# Side-chain swaps in a minibinder for a pyridoxamine 5'-phosphate oxidase family protein

The target is a bacterial protein of the pyridoxamine 5'-phosphate oxidase family.

Target sequence: MVALPPEVVELIKDKGTLKLLATTDEHGNPHAVVKGSLTVLDDGHLAYRETLESSQTNSNLLRSIWFDKKVAVTIVGANRESYQIKGKPYRYVINGSLYKEFYLAARERGGPDSELAGVWLIAPEEVRTQSSKARKEEEERKHPHVRHYDRAVYLSREQSPR

Starting binder sequence: RRRREVLAEIEASADILLGLSEDEVPVYIFRLFRKVSLRNGDDDEASLTEEAMREFKDAYYGIPAAARR

Co-folded model of the target and the binder:
């Protein structure tokens, strides 16, 4: 488990941030859904409210534990800030103080008929920026000789012109 | 304890488990965990951990070869 940088924690907690969970189904195919309830706990685990035990996401997380597979969380903020967090499902909580906390929050948002099957905790293992600007800058630093096609054309013209 | 009860349910469900595809097994074992948890109520915080799942996986693959037929 790795500690999430403070800027990532702040981004996850921002209500305007899009949070998507990617898992693998029983056929090896990707499954990606928005998890608006996803947050970071004080101990550094990611946590989200699972509403349906029969959901494909729930089944995929159980298989991820069984087959020792990772899952991915993508977060995208308003200013094109973006991160991918890879992690492992860690715990599924079905009662106790953490469950009660999420249960009360769910009812506050969605009313007295809101359901909560459990709370999934995910242990972060890797965090990477997905910002295209940061990735482009890293590519130019690490591989200065590998340029996309238009740069090659530009350099050819510069050597030829009069 | 709940883990011991789930292990007993795995043994009792051996024929069913061996009839499932390996992709279905963890979901079925989760259902056994939920069944045990409902019987025990709220005495302890109930959660399914990675460590517990490894223990259940070992139990599943430990079902005798004769039962696997």
């Amino acid at each position: 488990m790795v500690a999430l940088p403070p800027e990532v924690v702040e981004l996850i907690k921002d209500k305007g941030t899009l949070k998507l969970l990617a898992t693998t189904d029983e056929h090896g195919n990707p499954h990606a859904v928005v998890k608006g309830s996803l947050t970071v706990l004080d101990d550094g685990h990611l946590a989200y409210r699972e509403t349906l035990e029969s959901s494909q996401t729930n089944s995929n997380l159980l298989r991820s534990i069984w087959f020792d597979k990772k899952v991915a969380v993508t977060i995208v903020g308003a200013n094109r800030e973006s991160y991918q967090i890879k992690g492992k499902p860690y715990r599924y909580v079905i009662n106790g103080s953490l469950y009660k906390e999420f249960y009360l929050a769910a009812r506050e948002r969605g009313g007295p008929d809101s359901e909560l099957a459990g709370v999934w905790l995910i242990a972060p293992e890797e965090v990477r920026t997905q910002s295209s600007k940061a990735r482009k800058e890293e590519e130019e630093r690490k591989h200065p000789h590998v340029r996309h096609y238009d740069r090659a054309v530009y350099l050819s013209r510069e050597q030829s012109p009069r | 304890r709940r883990r011991r009860e789930v292990l007993a349910e795995i043994e009792a469900s051996a024929d069913i488990l061996l009839g499932l595809s390996e992709d279905e097994v963890p979901v079925y074992i989760f259902r056994l965990f939920r069944k045990v948890s409902l019987r025990n109520g709220d005495d302890d915080e109930a959660s399914l951990t990675e460590e517990a799942m490894r223990e259940f996986k070992d139990a599943y693959y430990g079902i005798p070869a004769a039962a696997r037929r």

Every structure and effect described here is a prediction, and none comes from measurement.

## F33→N, E45→D and K57→E

How does the starting binder, our first template, take F33→N, E45→D and K57→E together? The mutant is predicted to bind far more weakly, with no reliable placement on the target. In the template, binder F33 rests on target I94, E45 grazes target N95, and K57 lies against target W66 and hydrogen-bonds to its backbone. Losing a hydrophobic ring and reversing a charge could both matter.

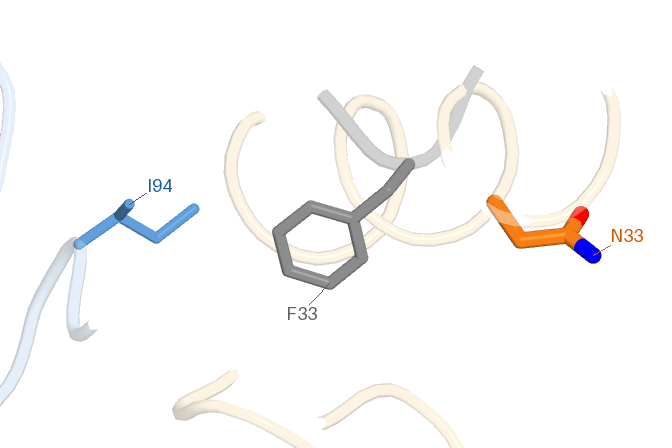
F33→N beside target I94, with the old side chain gray, the new one orange and the target blue. In every panel, a dashed line is a polar contact in that particular model; the text follows the consensus of the predictions, so the two can differ.

## K57→G

What does K57→G alone do in the binder's third helix? It is predicted to be very harmful, leaving no dependable pose. Glycine can supply neither lysine's packing against target W66 nor its hydrogen bond, and its flexibility may also loosen the helix.

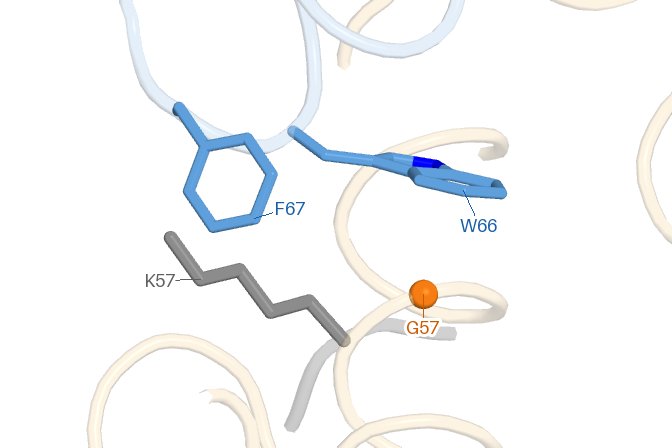
K57→G with target W66 and F67.

## F30→Y, A46→E and Y60→M

Where do F30→Y, A46→E and Y60→M leave the design? It comes out behind in the prediction. Binder Y30 keeps phenylalanine's contacts with target E53, L62 and Y92 and adds a hydrogen bond to E53. E46 pairs with the target backbone at I94 and N95 but no longer packs against I94, and M60 lacks tyrosine's contact with target W66. The lost packing may outweigh the new bonds, though no swap is isolated.

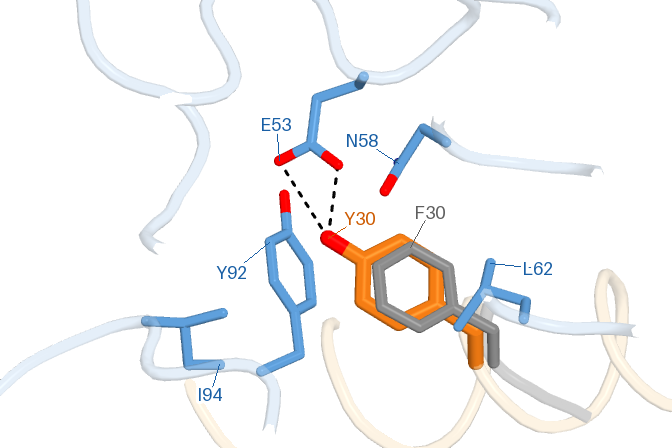
F30→Y among target E53, L62 and Y92.

## I29→L

Does it matter if I29→L puts an isomer into the binder's second helix? The mutant is inferior by the score. Both residues touch target W66, and binder A46 gains a backbone bond to target N95, but binder F33 loses target I94. Moving the side-chain branch may shift how the helix sits.

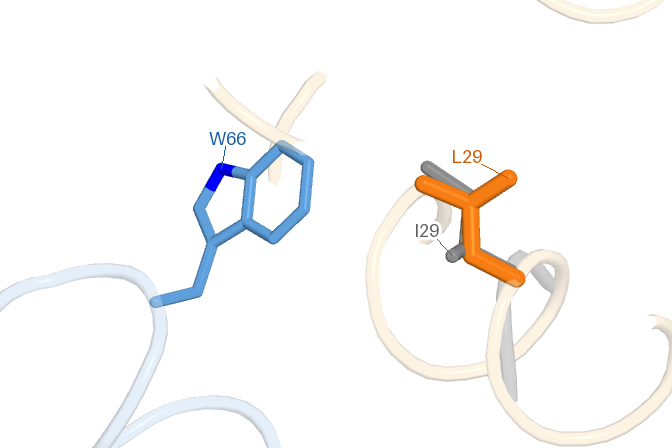
I29→L beside target W66.

## D44→H, E50→Y and M53→D

What follows from D44→H, E50→Y and M53→D? The trio is predicted to destabilize the complex greatly, and no pose is convincing. Binder D44 only brushes target N95, whereas E50 touches target I65 and M53 lies against both I65 and W66. A carboxylate on that hydrophobic patch is a plausible cause, but the other swaps may contribute.

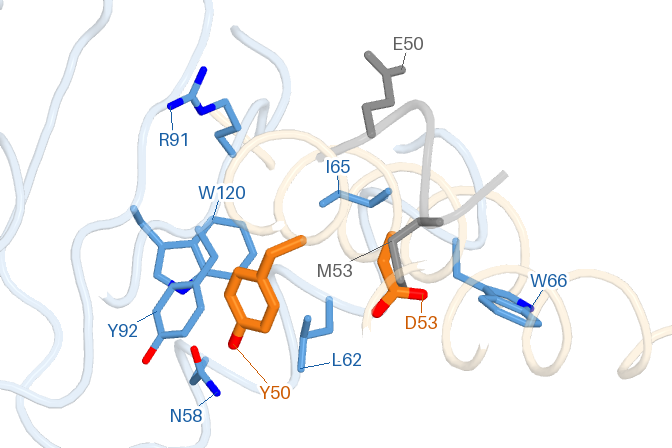
E50→Y and M53→D near target I65, W66 and Y92.

## E45→D, M53→K and F56→R

How does a mutant with E45→D, M53→K and F56→R fare? It comes out far behind in the prediction, its position on the target uncertain. Binder E45 and F56 have only glancing contacts in the template. Suspicion again falls on charging M53, which covers target I65 and W66, although R56 might also upset the binder's own fold.

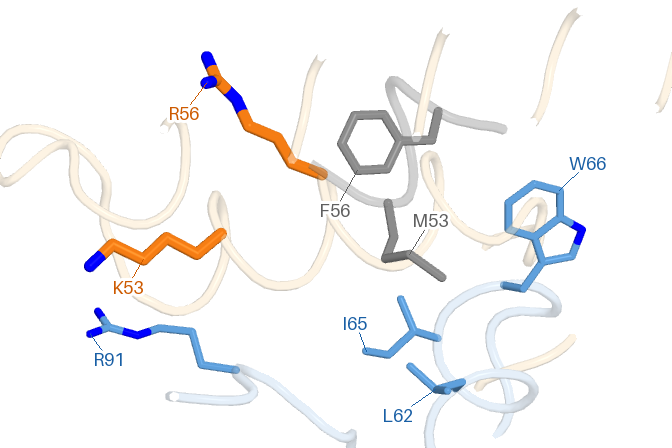
M53→K and F56→R near target L62, I65 and W66.

## P26→V, F30→I and S47→G

What is the effect of P26→V, F30→I and S47→G? Binding is predicted to be much weaker. Binder V26 keeps target W66 but trades R63 for S59 and L62, and I30 holds target L62 and Y92 but lets go of E53. In the binder's strand, G47 loses serine's packing on target R91 and V93. Binder D23 and V25 also lose contacts, suggesting that the second helix shifts, despite a new salt bridge from binder E22 to target R63.

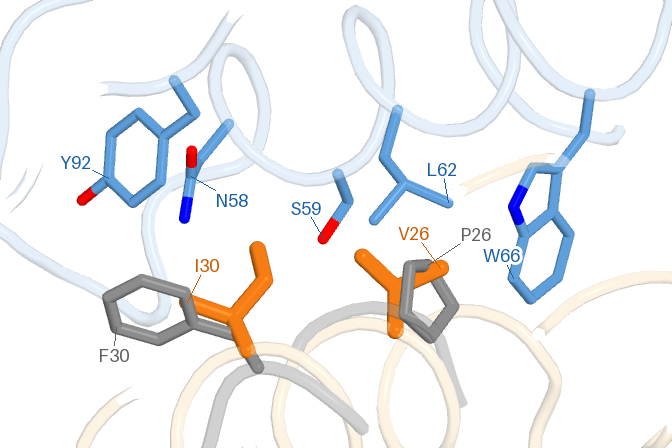
P26→V and F30→I with target S59, L62, W66 and Y92.

## K57→Q

What happens with the neutral, polar swap K57→Q? It is predicted to be very harmful, and the binder finds no trustworthy pose. Glutamine could in principle donate a hydrogen bond to the backbone of target W66, so lysine's length or positive charge probably matters too.

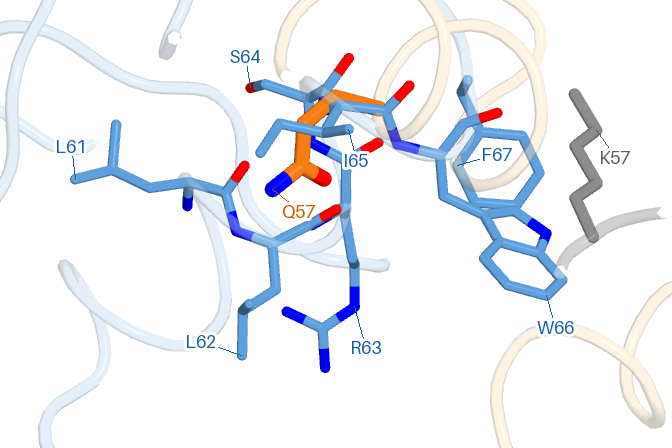
K57→Q beside target I65, W66 and F67.

## I29→M, A46→H and T49→S

How do I29→M, A46→H and T49→S compare with the template? The mutant is far inferior by the score, and its placement is unresolved. Binder I29 normally touches target W66, while strand residues A46 and T49 meet target I94 and N95, and R91, respectively. Histidine may crowd the paired strands, and serine is a poorer strand former than threonine, but the effects cannot be separated.

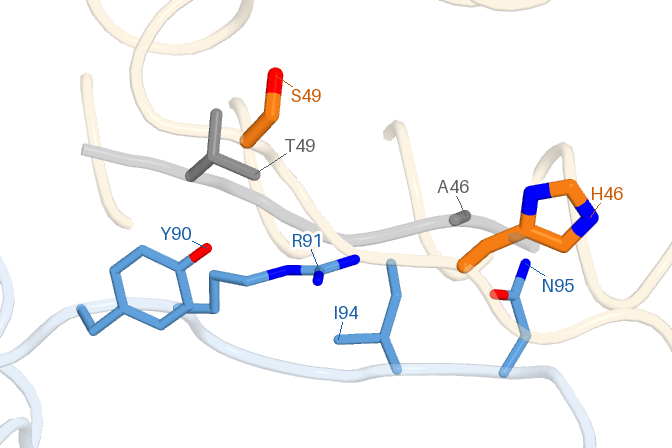
A46→H and T49→S along target Y90, R91, I94 and N95.

## I29→V

What does trimming one carbon with I29→V do? It is predicted to be harmless, with no clear gain, so the template keeps isoleucine. Valine still reaches target W66, although binder E50 loses touch with target I65. Unlike leucine, valine shares isoleucine's branch next to the backbone, which may be the shape this spot favors.

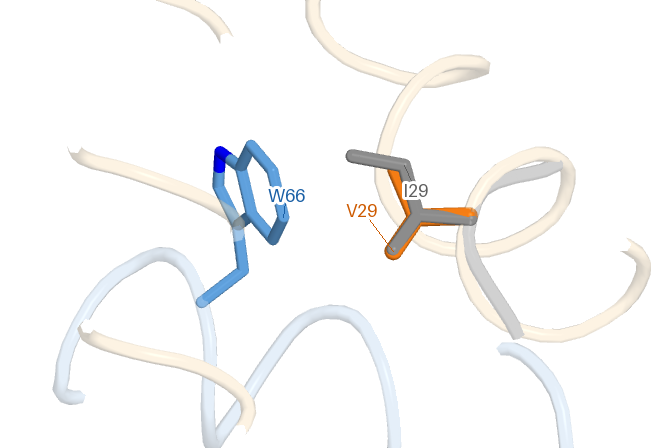
I29→V beside target W66.

## F30→L, S37→A and K57→E

What comes of F30→L, S37→A and K57→E? They are predicted to destabilize the complex severely, leaving no credible pose. Binder S37 scarcely meets target I94, but F30 spans target E53, L62 and Y92, which leucine may cover less well. E57 also brings negative charge near target D68. Given the single swaps at 57, losing lysine might alone suffice.

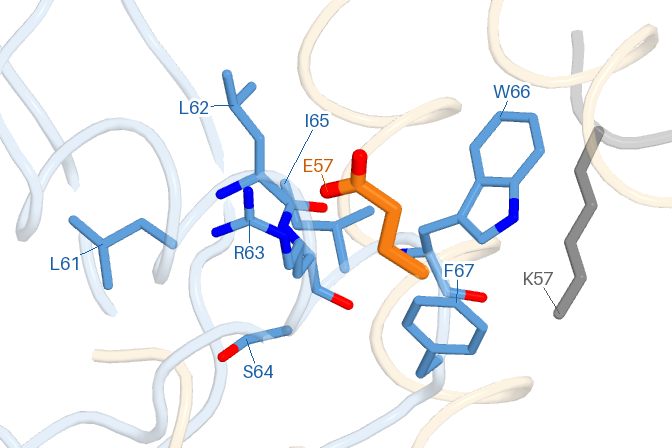
K57→E beside target I65, W66 and F67.

## I29→R

How does the binder respond to I29→R? This mutant is predicted to bind far more weakly and cannot be placed reliably. Isoleucine offers target W66 a compact hydrophobic surface. Arginine can stack on tryptophan, but here it is probably too long and polar.

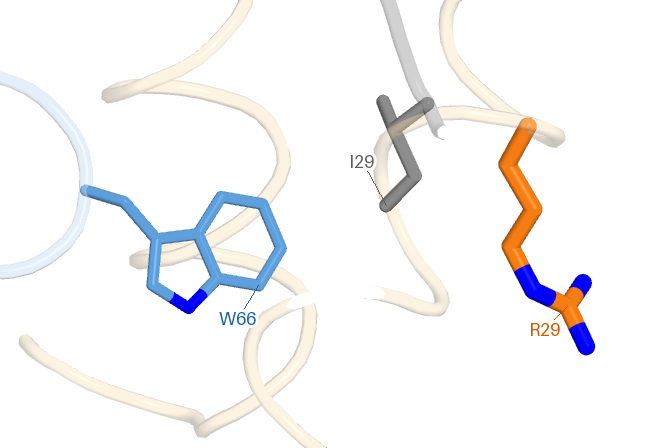
I29→R beside target W66.

## E45→K

What does the charge reversal E45→K do in the loop before the binder's strand? It comes out behind in the prediction. Glutamate grazes target N95, while lysine makes no lasting contact. Binder F33 and the A46 backbone both lose their links to target I94, and binder E50 leaves target I65, so the effect seems indirect.

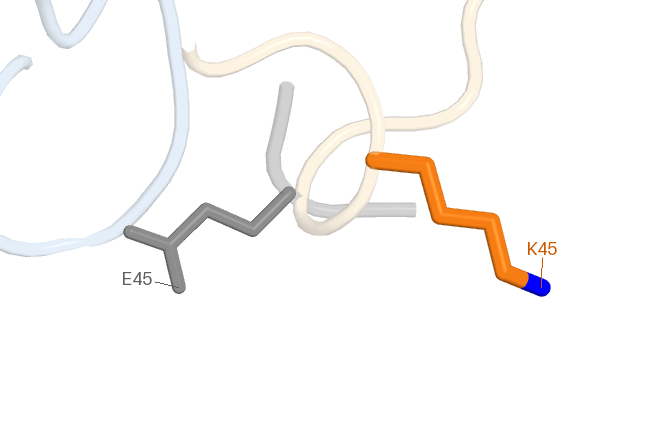
E45→K, with no target residue near enough to be drawn.

## R34→W

What happens when R34→W puts an aromatic ring on the second helix? The swap is predicted to be very harmful, with no well-defined pose. Binder R34 packs against target I94 and forms a salt bridge with target E53. Tryptophan cannot replace that charge pairing, and its rigid bulk may fit poorly.

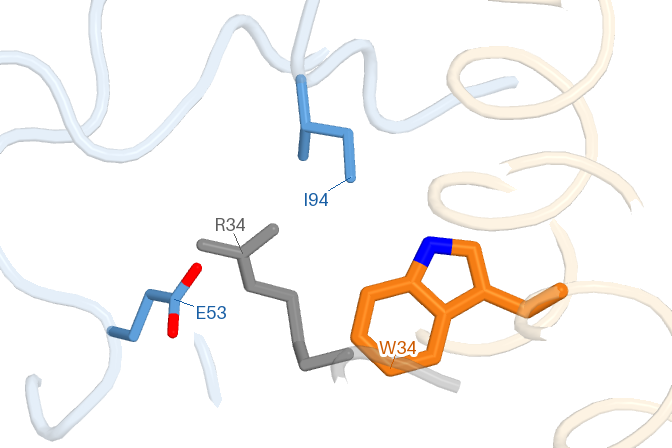
R34→W with target E53 and I94.

## S47→R

How does S47→R play out in the binder's strand? The mutant is far inferior by the score and has no reliable pose. Serine sits against target R91 and V93, so arginine probably brings both crowding and repulsion from R91.

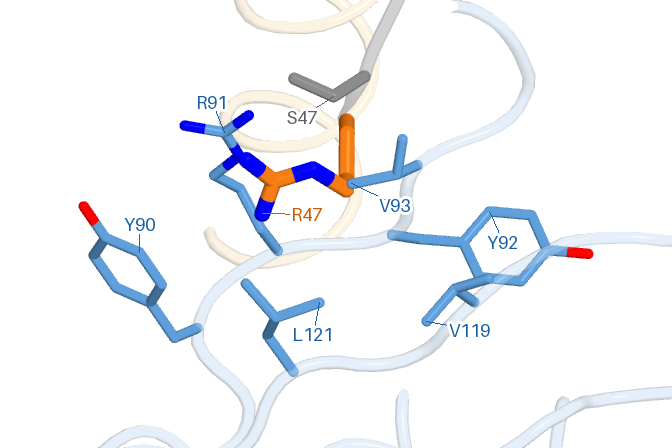
S47→R facing target R91, Y92 and V93.

## F33→P, S37→K and A46→R

What do F33→P, S37→K and A46→R do together? Much weaker binding is predicted, and the pose is left undetermined. All three binder positions border target I94, S37 only lightly. Proline removes a packing ring and may kink the helix, while two long, positive side chains may crowd the same spot.

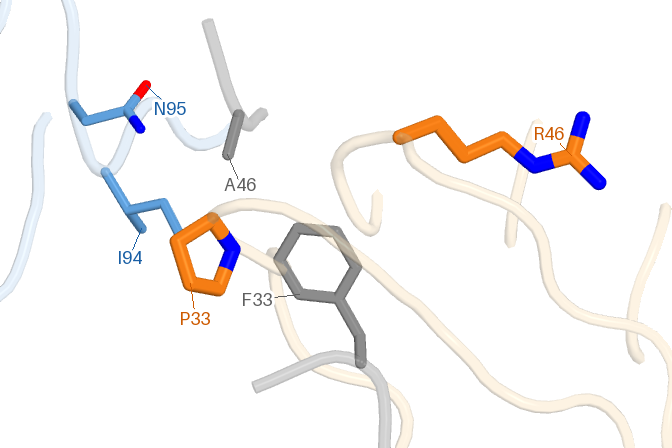
A46→R and F33→P near target I94 and N95.

## K57→R

Does K57→R, which keeps the charge, make a difference? It is predicted to be helpful, and this mutant becomes the template. Arginine preserves the packing and backbone hydrogen bond with target W66 and adds a salt bridge to target D68, which may contribute to the gain. Binder E50 also picks up target Y90 and no longer sits close to the like-charged D68, though binder D23 loses its bond to target R63.

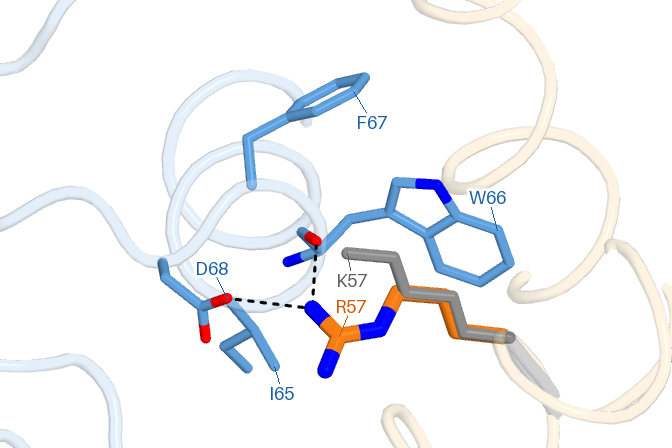
K57→R with target I65, W66, F67 and D68.

## D44→V, S47→V and Y61→H

How does the R57 template take D44→V, S47→V and Y61→H? The mutant is predicted to bind more tightly, and all three swaps are carried forward. Binder V44 makes a backbone hydrogen bond to target N95, which aspartate only brushed. V47 keeps serine's partners, target R91 and V93, and H61 gives up a faint contact with target W66.

Elsewhere, binder E22 engages target W66 and F67, D23 regains its bond to target R63, and E50 loses target I65. Valine suits strands and hydrophobic neighbors, so V47 may help, but no swap can be credited alone.

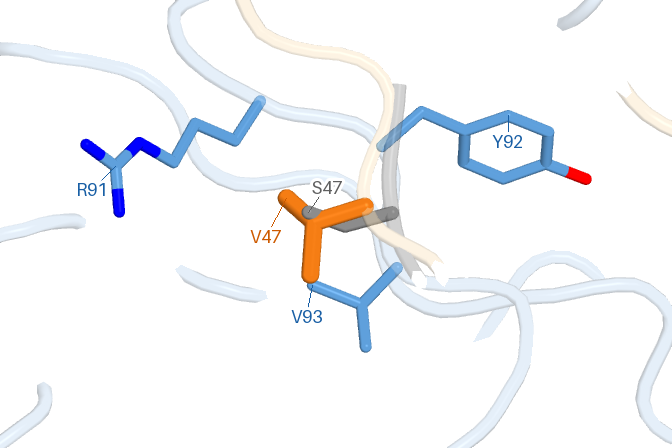
S47→V against target R91, Y92 and V93.

## R57→K

What does restoring lysine with R57→K do now? The mutant comes out about level in the prediction, so the template keeps arginine. Lysine retains both interactions with target W66 but loses the salt bridge to target D68. That bridge appears dispensable here, and the contacts do not explain why arginine's earlier advantage fades.

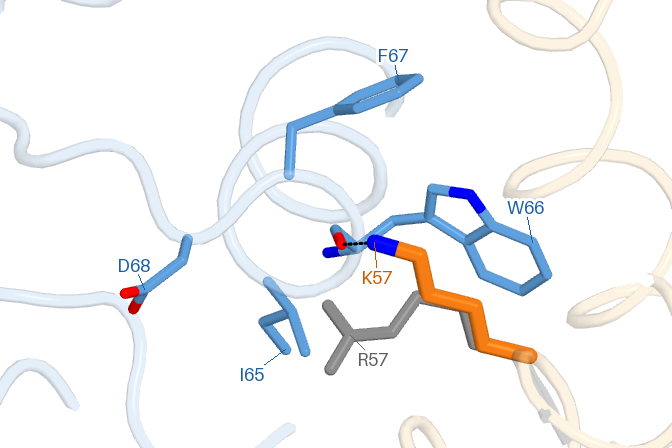
R57→K with target I65, W66, F67 and D68.

## What this target wants from a binder

The best design carries D44→V, S47→V, K57→R and Y61→H. It comes out far ahead of the starting binder in the prediction, with a confidently modelled interface.

Final binder sequence: RRRREVLAEIEASADILLGLSEDEVPVYIFRLFRKVSLRNGDDVEAVLTEEAMREFRDAYHGIPAAARR

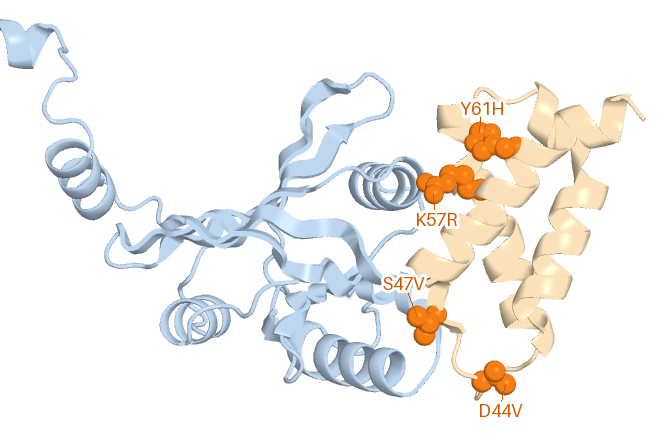
The final complex, with the target pale blue, the binder pale orange and side chains that differ from the start as orange spheres.

The predictions favor a binder that covers target W66 while pairing with the target strand from Y90 to N95. Binder V25, P26, I29, M53, R57 and Y60 surround W66. Position 57 wants a long, positive side chain, lysine or arginine, and position 29 a compact, branched one, isoleucine or valine. Hydrophobic M53, F30 and F33 look worth keeping, though they change only alongside other swaps. R34 supplies the positive partner for target E53.

Along the strand, binder A46, L48 and E50 make the backbone bonds. The favored design has alanine at 46, valine at 47 and glutamate at 45, which ends up hydrogen-bonding to target S97. The predictions argue against glycine, glutamine or glutamate at 57, leucine or arginine at 29, tryptophan at 34, lysine at 45 and arginine at 47. Less directly, they discourage charge at 53 and bulk at 46.